The target is a DUF3791 domain-containing protein from Bacillota.

Target sequence: MNKEAILIIGCMERYRFYKQLSGHEVAELFAHYKLYEYITYFYETISSMGTHCIIRDLDNYINIHTG

Starting antibody Fv, with heavy (HC) and light (LC) chains each numbered sequentially: VH: QVQLVQSGAEVKKPGASVKVSCKASGYTLTHFELHWVRQAPGQGLEWMGRINPEDGTTKYAPRLQDRVTMTRDTSTSTVYMELSSLRSEDTAVYYCARDLAKLSITYWGQGTTVTVSS VL: DVVMTQSPLSLPVTLGQPASISCKSSQSLLDSDGNTSLHWFQQRPGQSPRRLIYKVSNRDTGVPDRFSGSGSGTDFTLKISRVEAEDVGVYYCMQHLQLPLTFGQGTRLEIK

Predicted starting complex, target first:
């Protein structure tokens, strides 16, 4: 498993736990907003963040891309 | 398990108001928006509005915006919908429903029957 | 407002036979990110609605594979490959592209 996949799984699990989502719900949400791609593209920055920063960053990204 | 538990059935006279509650459990209320949708007897679903429980901001259906108010109490994990100046055509089952980050509605309350009759 | 139109509004079906429900929107439901925010809900008699299909073709958790969704732009279809007794109810399409959220009129599926 490469370093990007490890970061994605970690972000998903922290987001799922914080938001109290099912595995299906977090997967649906991450696919819809293309968060896998977002995390991969900004790997260096996101990999240095703690949990609270990651949640906030992902929430901000989602809010920017909602209609 | 996510649950949305609504208050019990109401019978009202025309001109009165009704306030329906929706208590969220199994998640933190402020993390997701909630919608209110109603269904008149034998009819389809009508969106009434939505509330962001984090900051209390709302958006209402234009047909109802003069009569509907949505509020929340984060300390009790509860949102409220109040509809004023009731008419017989407001007789319906009222549902609260949780939005998954503006993607889609994913959980519904059990519904609250409001009957408006003289 | 985005108008959602379903056909048929009443759908009697023989057990074990296929069923097909059409939903048309008054404007394209494709957004700039490539998402199509068209969802299907099932409402069994006396129950709250339940999501069946999200974003045109994705089955929700616990939805049998006899349910499938397809379509694009303004034309969408829900299919049941072999209708079972528990499929009785009303089916709604809904768009979440913009507020107000709008639903089709509903299609009442019955066993004949």
């Amino acid at each position: 498993m490469n370093k990007e996949a490890i970061l994605i799984i970690g972000c998903m699990e922290r987001y799922r736990f914080y938001k109290q989502l099912s595995g299906h719900e977090v997967a649906e949400l991450f696919a819809h907003y293309k968060l896998y791609e977002y995390i991969t593209y900004f790997y260096e920055t996101i990999s240095s963040m703690g949990t609270h920063c990651i949640i906030r960053d992902l929430d901000n990204y989602i809010n920017i891309h909602t209609g | 398990q996510v649950q949305l538990v609504q208050s019990g059935a109401e019978v009202k006279k025309p001109g009165a108001s009704v306030k329906v509650s929706c208590k969220a459990s199994g998640y933190t209320l402020t993390h997701f928006e909630l919608h209110w949708v109603r269904q008149a007897p034998g009819q389809g679903l009508e969106w009434m509005g939505r509330i962001n429980p984090e900051d209390g901001t709302t958006k209402y259906a234009p047909r109802l915006q003069d009569r509907v108010t949505m509020t929340r109490d984060t300390s009790t994990s509860t949102v409220y919908m109040e509809l004023s100046s009731l008419r017989s055509e407001d007789t319906a089952v009222y549902y609260c429903a949780r939005d998954l980050a503006k993607l889609s509605i994913t959980y519904w309350g059990q519904g609250t029957t409001v009957t408006v009759s003289s | 407002d985005v108008v959602m139109t379903q056909s048929p509004l009443s759908l009697p079906v023989t057990l074990g036979q296929p069923a097909s429900i059409s939903c048309k929107s008054s404007q394209s439901l494709l957004d700039s990110d490539g998402n199509t925010s068209l969802h299907w809900f099932q409402q069994r008699p006396g129950q709250s609605p339940r999501r069946l299909i999200y974003k045109v073709s994705n089955r929700d958790t616990g939805v049998p594979d006899r349910f499938s969704g397809s379509g694009s732009g303004t034309d969408f279809t829900l299919k049941i490959s072999r209708v079972e007794a528990e499929d009785v109810g009303v089916y709604y399409c809904m768009q979440h592209l913009q507020l107000p959220l709008t639903f089709g009129q509903g299609t009442r599926l019955e066993i004949k």

All structures and binding outcomes here are computed predictions, not measurements.

Round 1. What does the swap LC N35V, in CDR-L1, do to the starting design?

Result: It is a predicted loss. LC Asn35 lies against target His32 and hydrogen-bonds to its backbone. Valine's side chain cannot make that bond, which may be why the variant has no reliable pose. The starting design remains the parent, the best design so far.

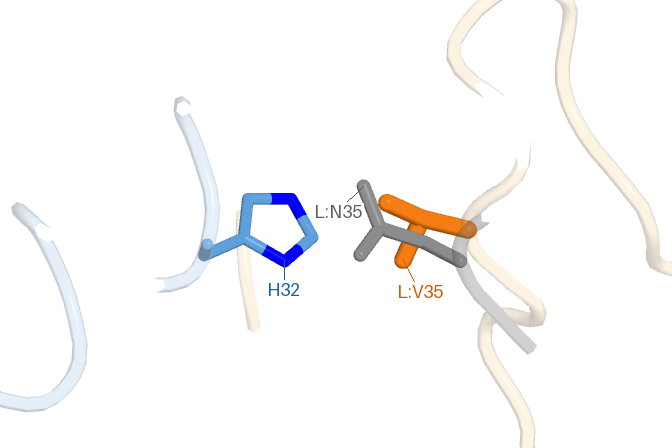
LC N35V beside target His32, with the old side chain gray, the new one orange and the target blue. The close-ups each come from a single predicted structure, whose polar contacts are dashed; some don't hold up in repeat predictions, and the text doesn't count them.

Round 2. How does HC L100N, in CDR-H3, fare?

Result: It is predicted to bind far worse than the parent. HC Leu100 rests against target Glu25 and Glu28, probably along their carbon stems, which a shorter, polar asparagine would cover poorly. The variant cannot be placed with confidence and is dropped.

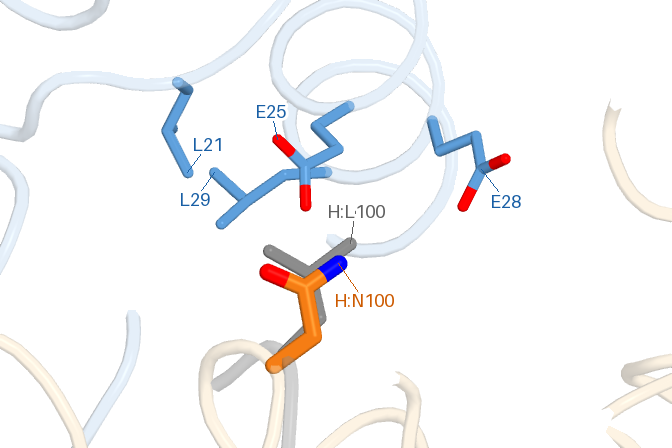
HC L100N with target Leu21, Glu25, Glu28 and Leu29.

Round 3. What comes of LC N35Y/D60A, in CDR-L1 and CDR-L2?

Result: The pair is a large predicted loss. Alanine removes a negative charge close to target Glu28, while tyrosine replaces the asparagine that bonds to target His32. No dependable pose emerges. Round 1 casts suspicion on LC position 35, but the two effects cannot be separated.

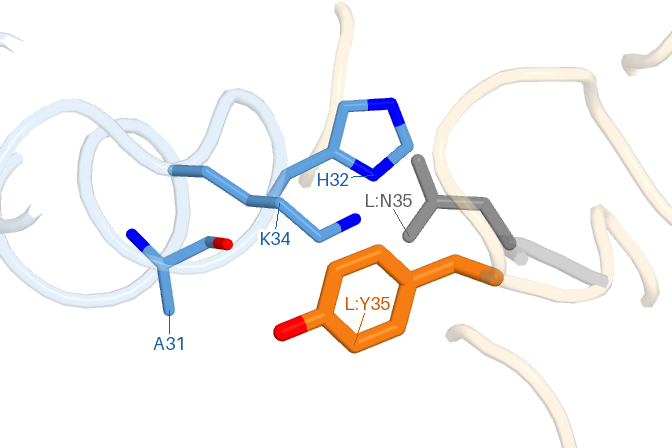
LC N35Y laid onto the parent's pose, near target Ala31, His32 and Lys34.

Round 4. What about HC Y27L/L100N, in CDR-H1 and CDR-H3?

Result: It comes out far behind in the prediction, with no settled pose. HC Tyr27 only grazes target Lys19 and Gln20. Giving up the leucine against target Glu25 and Glu28 is already costly alone, so this says little about HC position 27.

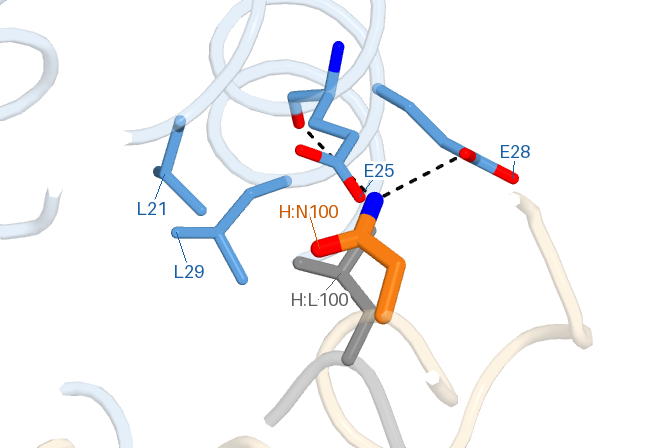
HC L100N among target Leu21, Glu25, Glu28 and Leu29.

Round 5. Does HC K102Y, in CDR-H3, help or hurt?

Result: It is expected to hurt badly. HC Lys102 leans on Thr66 in a target loop. A rigid ring may not fit where the flexible lysine does, or the charge may matter, but the variant's placement is too uncertain to tell.

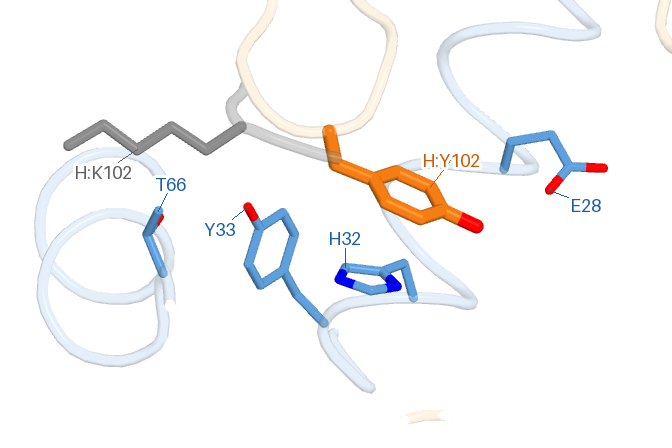
HC K102Y with target Glu28, His32, Tyr33 and Thr66.

Round 6. How does HC H31G/LC N35D, in CDR-H1 and CDR-L1, compare with the parent?

Result: Predicted binding is much worse, and no clear pose is found. Glycine deletes the ring that meets target Tyr18 and Lys19. Aspartate keeps asparagine's shape but lacks its amide donor, the likely link to the backbone of target His32. Either swap could be responsible.

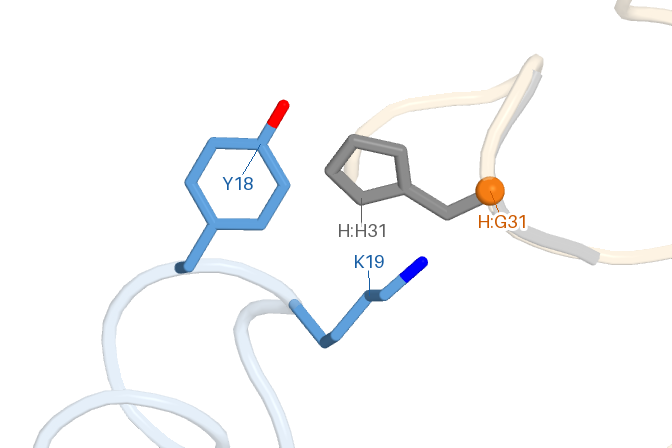
HC H31G overlaid on the parent's pose, beside target Tyr18 and Lys19.

Round 7. What happens with HC R98Y/LC N35Y, in CDR-H3 and CDR-L1?

Result: The combination is predicted to be very harmful. HC Arg98 forms a salt bridge with target Glu25, which neutral tyrosine cannot reproduce, and the asparagine at target His32 goes too. The pose is unreliable, and neither swap can be singled out.

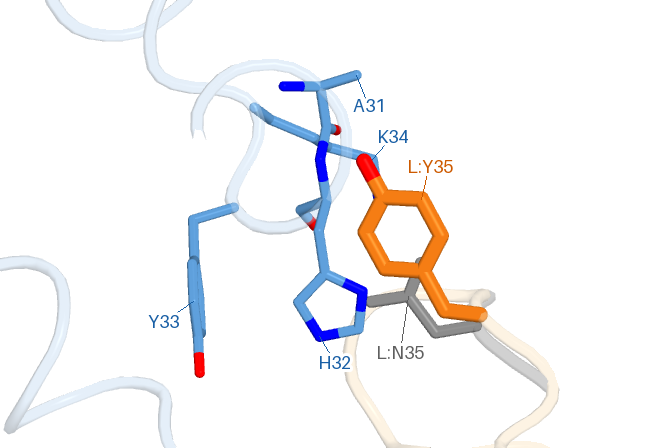
LC N35Y set onto the parent's pose, with target Ala31, His32, Tyr33 and Lys34.

Round 8. What is the effect of LC T61S, in CDR-L2?

Result: It comes out about level in the prediction, and the parent stays. Threonine hydrogen-bonds to target His24, whereas serine simply rests against it. That bond and threonine's methyl group appear to count for little.

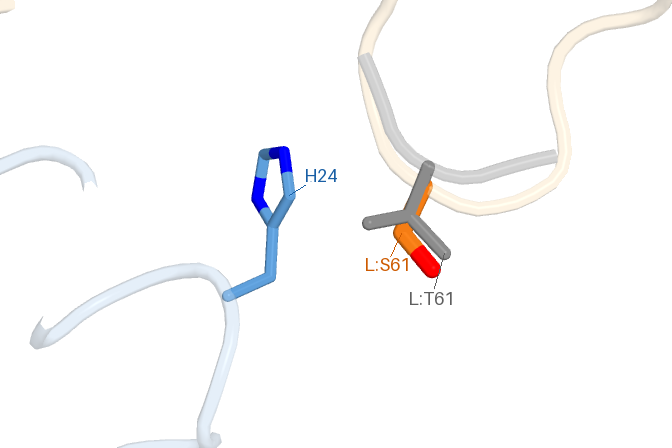
LC T61S next to target His24.

Round 9. How does HC L103I, in CDR-H3, fare?

Result: It is a predicted gain and becomes the parent. Leucine touches target Glu28 and His32, while isoleucine meets target Leu29, His32 and Tyr33. Branching closer to the backbone seems to bring it onto a more hydrophobic patch of the helix. LC Lys55 stops packing against target His32, apparently at an acceptable cost.

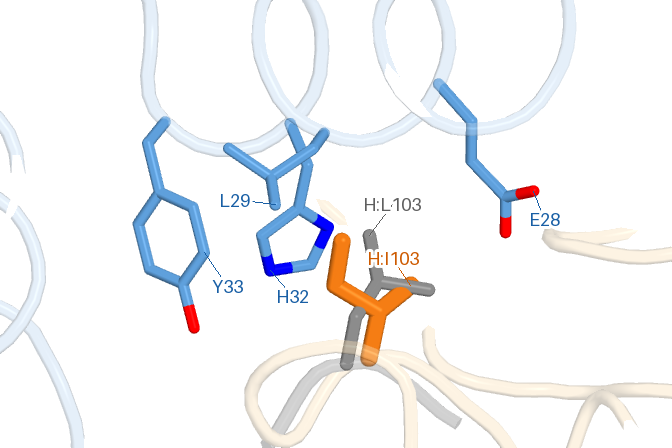
HC L103I with target Glu28, Leu29, His32 and Tyr33.

Round 10. What comes of LC D33Y/T61S, in CDR-L1 and CDR-L2?

Result: The pair is predicted to bind better, and both swaps carry forward. LC Tyr33 keeps the backbone hydrogen bond to target Lys34 and adds packing against target Tyr33 and His65. LC position 61 only brushes target His24, before and after. Since T61S alone makes little difference in round 8, the new ring is the likelier cause.

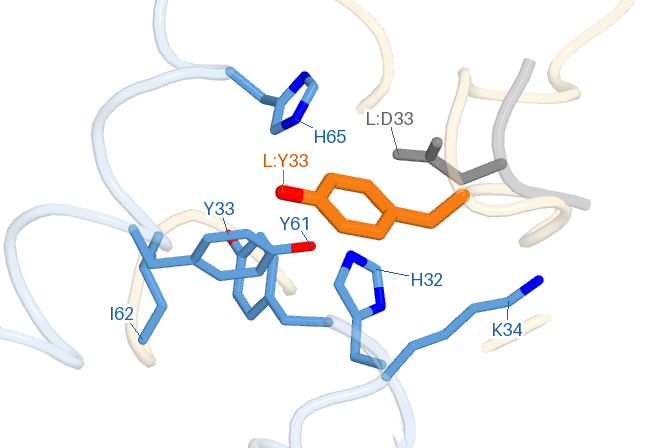
LC D33Y near target Tyr33, Lys34 and His65.

Round 11. Does HC Y107R, in CDR-H3, help or hurt?

Result: It is expected to hurt and is not kept. In this parent, HC Tyr107 makes only glancing contact with target Glu25. Arginine offers the opposite charge to that glutamate, yet finds no lasting partner on the target. The contacts do not fully explain the loss.

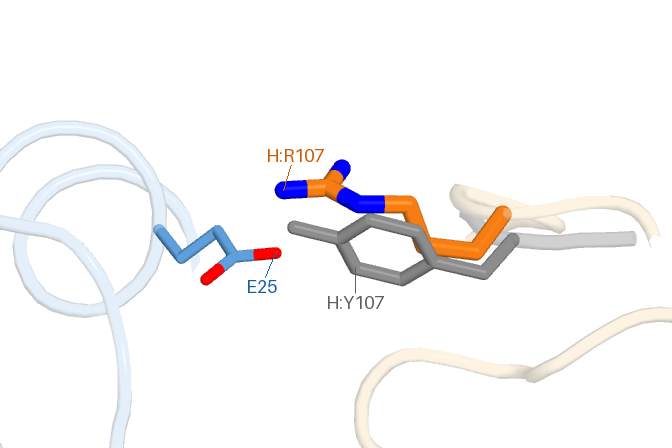
HC Y107R beside target Glu25.

Round 12. What does the framework swap LC Y54R do?

Result: It comes out behind in the prediction. Tyrosine spans target His24 and Glu28. Arginine stays against Glu28 and adds a salt bridge to it, but leaves His24. The ring's broader coverage seems worth more than another charge pair with a glutamate that LC Arg51 already engages.

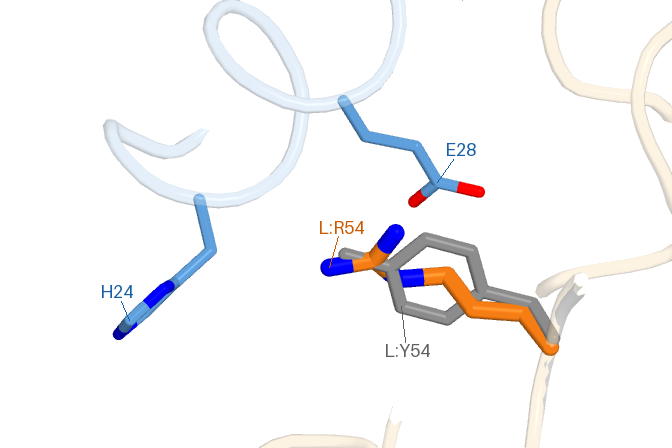
LC Y54R with target His24 and Glu28.

Round 13. What about HC K102I/LC N35T, in CDR-H3 and CDR-L1?

Result: The predicted loss is large, with no trustworthy pose. The lysine reaches target Thr66, and in this parent the asparagine hydrogen-bonds to both the backbone and the side chain of target His32. The shorter, branched replacements may not reach these partners, though their separate effects are unknown.

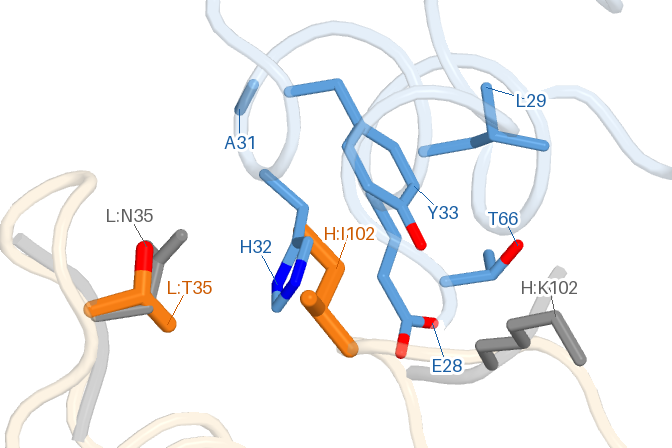
HC K102I/LC N35T laid onto the parent's pose, with target residues including His32, Tyr33 and Thr66.

Round 14. How does HC N52D, in CDR-H2, compare with the parent?

Result: It comes out ahead in the prediction and is carried forward. Asparagine has no stable target contact, but aspartate sits against target His65 and hydrogen-bonds to it, plausibly because a carboxylate is the stronger acceptor. HC Glu54 also meets that histidine, while LC Tyr33 leaves it. HC Phe32 and Ala101 gain contact with target Ile64, suggesting a closer fit along this loop.

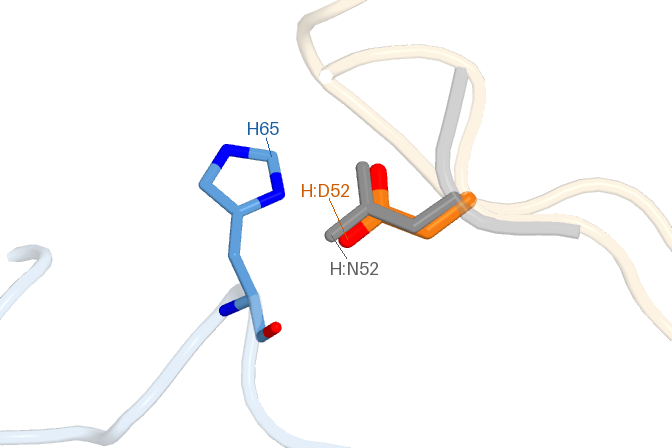
HC N52D next to target His65.

Round 15. What happens with HC I103G/LC N35D, in CDR-H3 and CDR-L1?

Result: The variant is predicted to bind far worse and cannot be placed reliably. Glycine strips away the side chain covering target Leu29, His32 and Tyr33, and aspartate removes the amide that bonds to target His32. Both changes plausibly contribute.

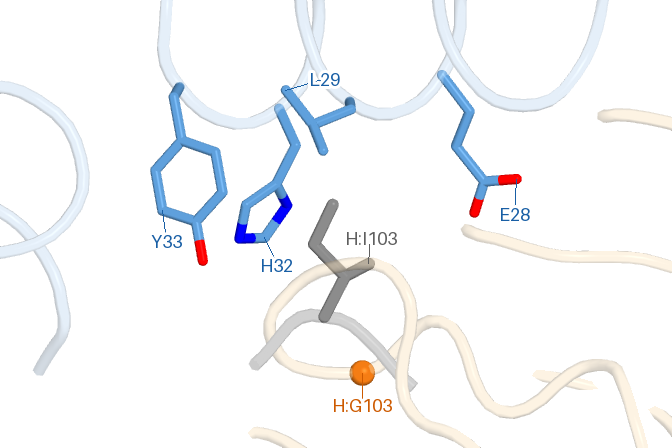
HC I103G with target Glu28, Leu29, His32 and Tyr33.

Round 16. What is the effect of HC T106G, in CDR-H3?

Result: It is predicted to be harmful, so the parent stays. Threonine just skims target Glu25, and glycine holds no steady contact. LC Asp60 also ceases to sit near the like-charged target Glu28. These contacts hardly account for the loss, though glycine may loosen the loop.

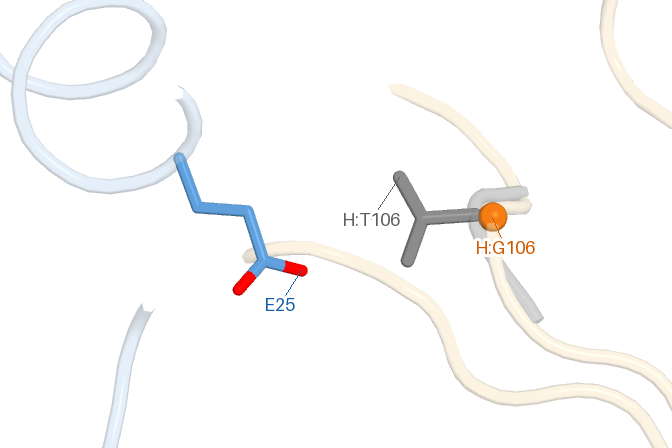
HC T106G near target Glu25.

The best design overall carries HC N52D/L103I and LC D33Y/T61S, and is predicted to bind far better than the start.

Its sequence: VH: QVQLVQSGAEVKKPGASVKVSCKASGYTLTHFELHWVRQAPGQGLEWMGRIDPEDGTTKYAPRLQDRVTMTRDTSTSTVYMELSSLRSEDTAVYYCARDLAKISITYWGQGTTVTVSS VL: DVVMTQSPLSLPVTLGQPASISCKSSQSLLDSYGNTSLHWFQQRPGQSPRRLIYKVSNRDSGVPDRFSGSGSGTDFTLKISRVEAEDVGVYYCMQHLQLPLTFGQGTRLEIK

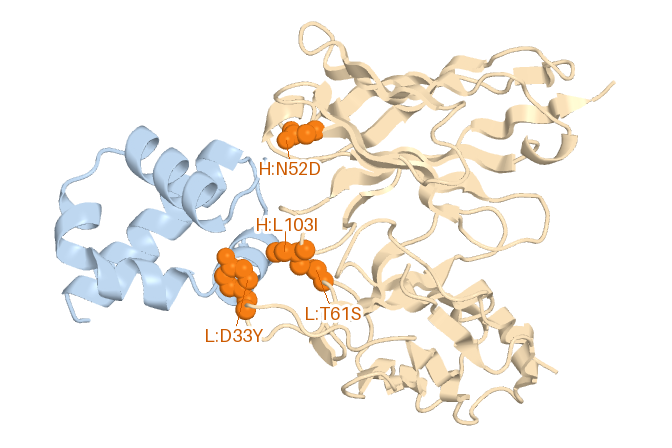
The final complex, with the target pale blue, the binder pale orange and side chains that differ from the start as orange spheres.

The predictions favor a binder that lays aliphatic CDR-H3 side chains along the target's helical surface from Glu25 to Tyr33: leucine at HC position 100, and isoleucine over leucine at HC position 103. Polar contacts surround them. LC Asn35 bonds to target His32, and every variant that replaces it falls behind, although only valine is tried alone. HC Arg98 and LC Arg51 pair with target Glu25 and Glu28 respectively, and CDR-H1 covers target Tyr18 to Leu21, but no single swap tests these contacts.

Toward the edges, the predictions favor aspartate at HC position 52 for target His65, lysine at HC position 102 for target Ile64 and Thr66, and tyrosine at LC position 54 for target His24 and Glu28. Tyrosine probably also suits LC position 33, against target Tyr33, while LC position 61 accepts serine or threonine. They disfavor a short polar residue at HC position 100, tyrosine at HC position 102, glycine at HC position 106, and trading HC Tyr107 or LC Tyr54 for arginine merely because a target glutamate is nearby.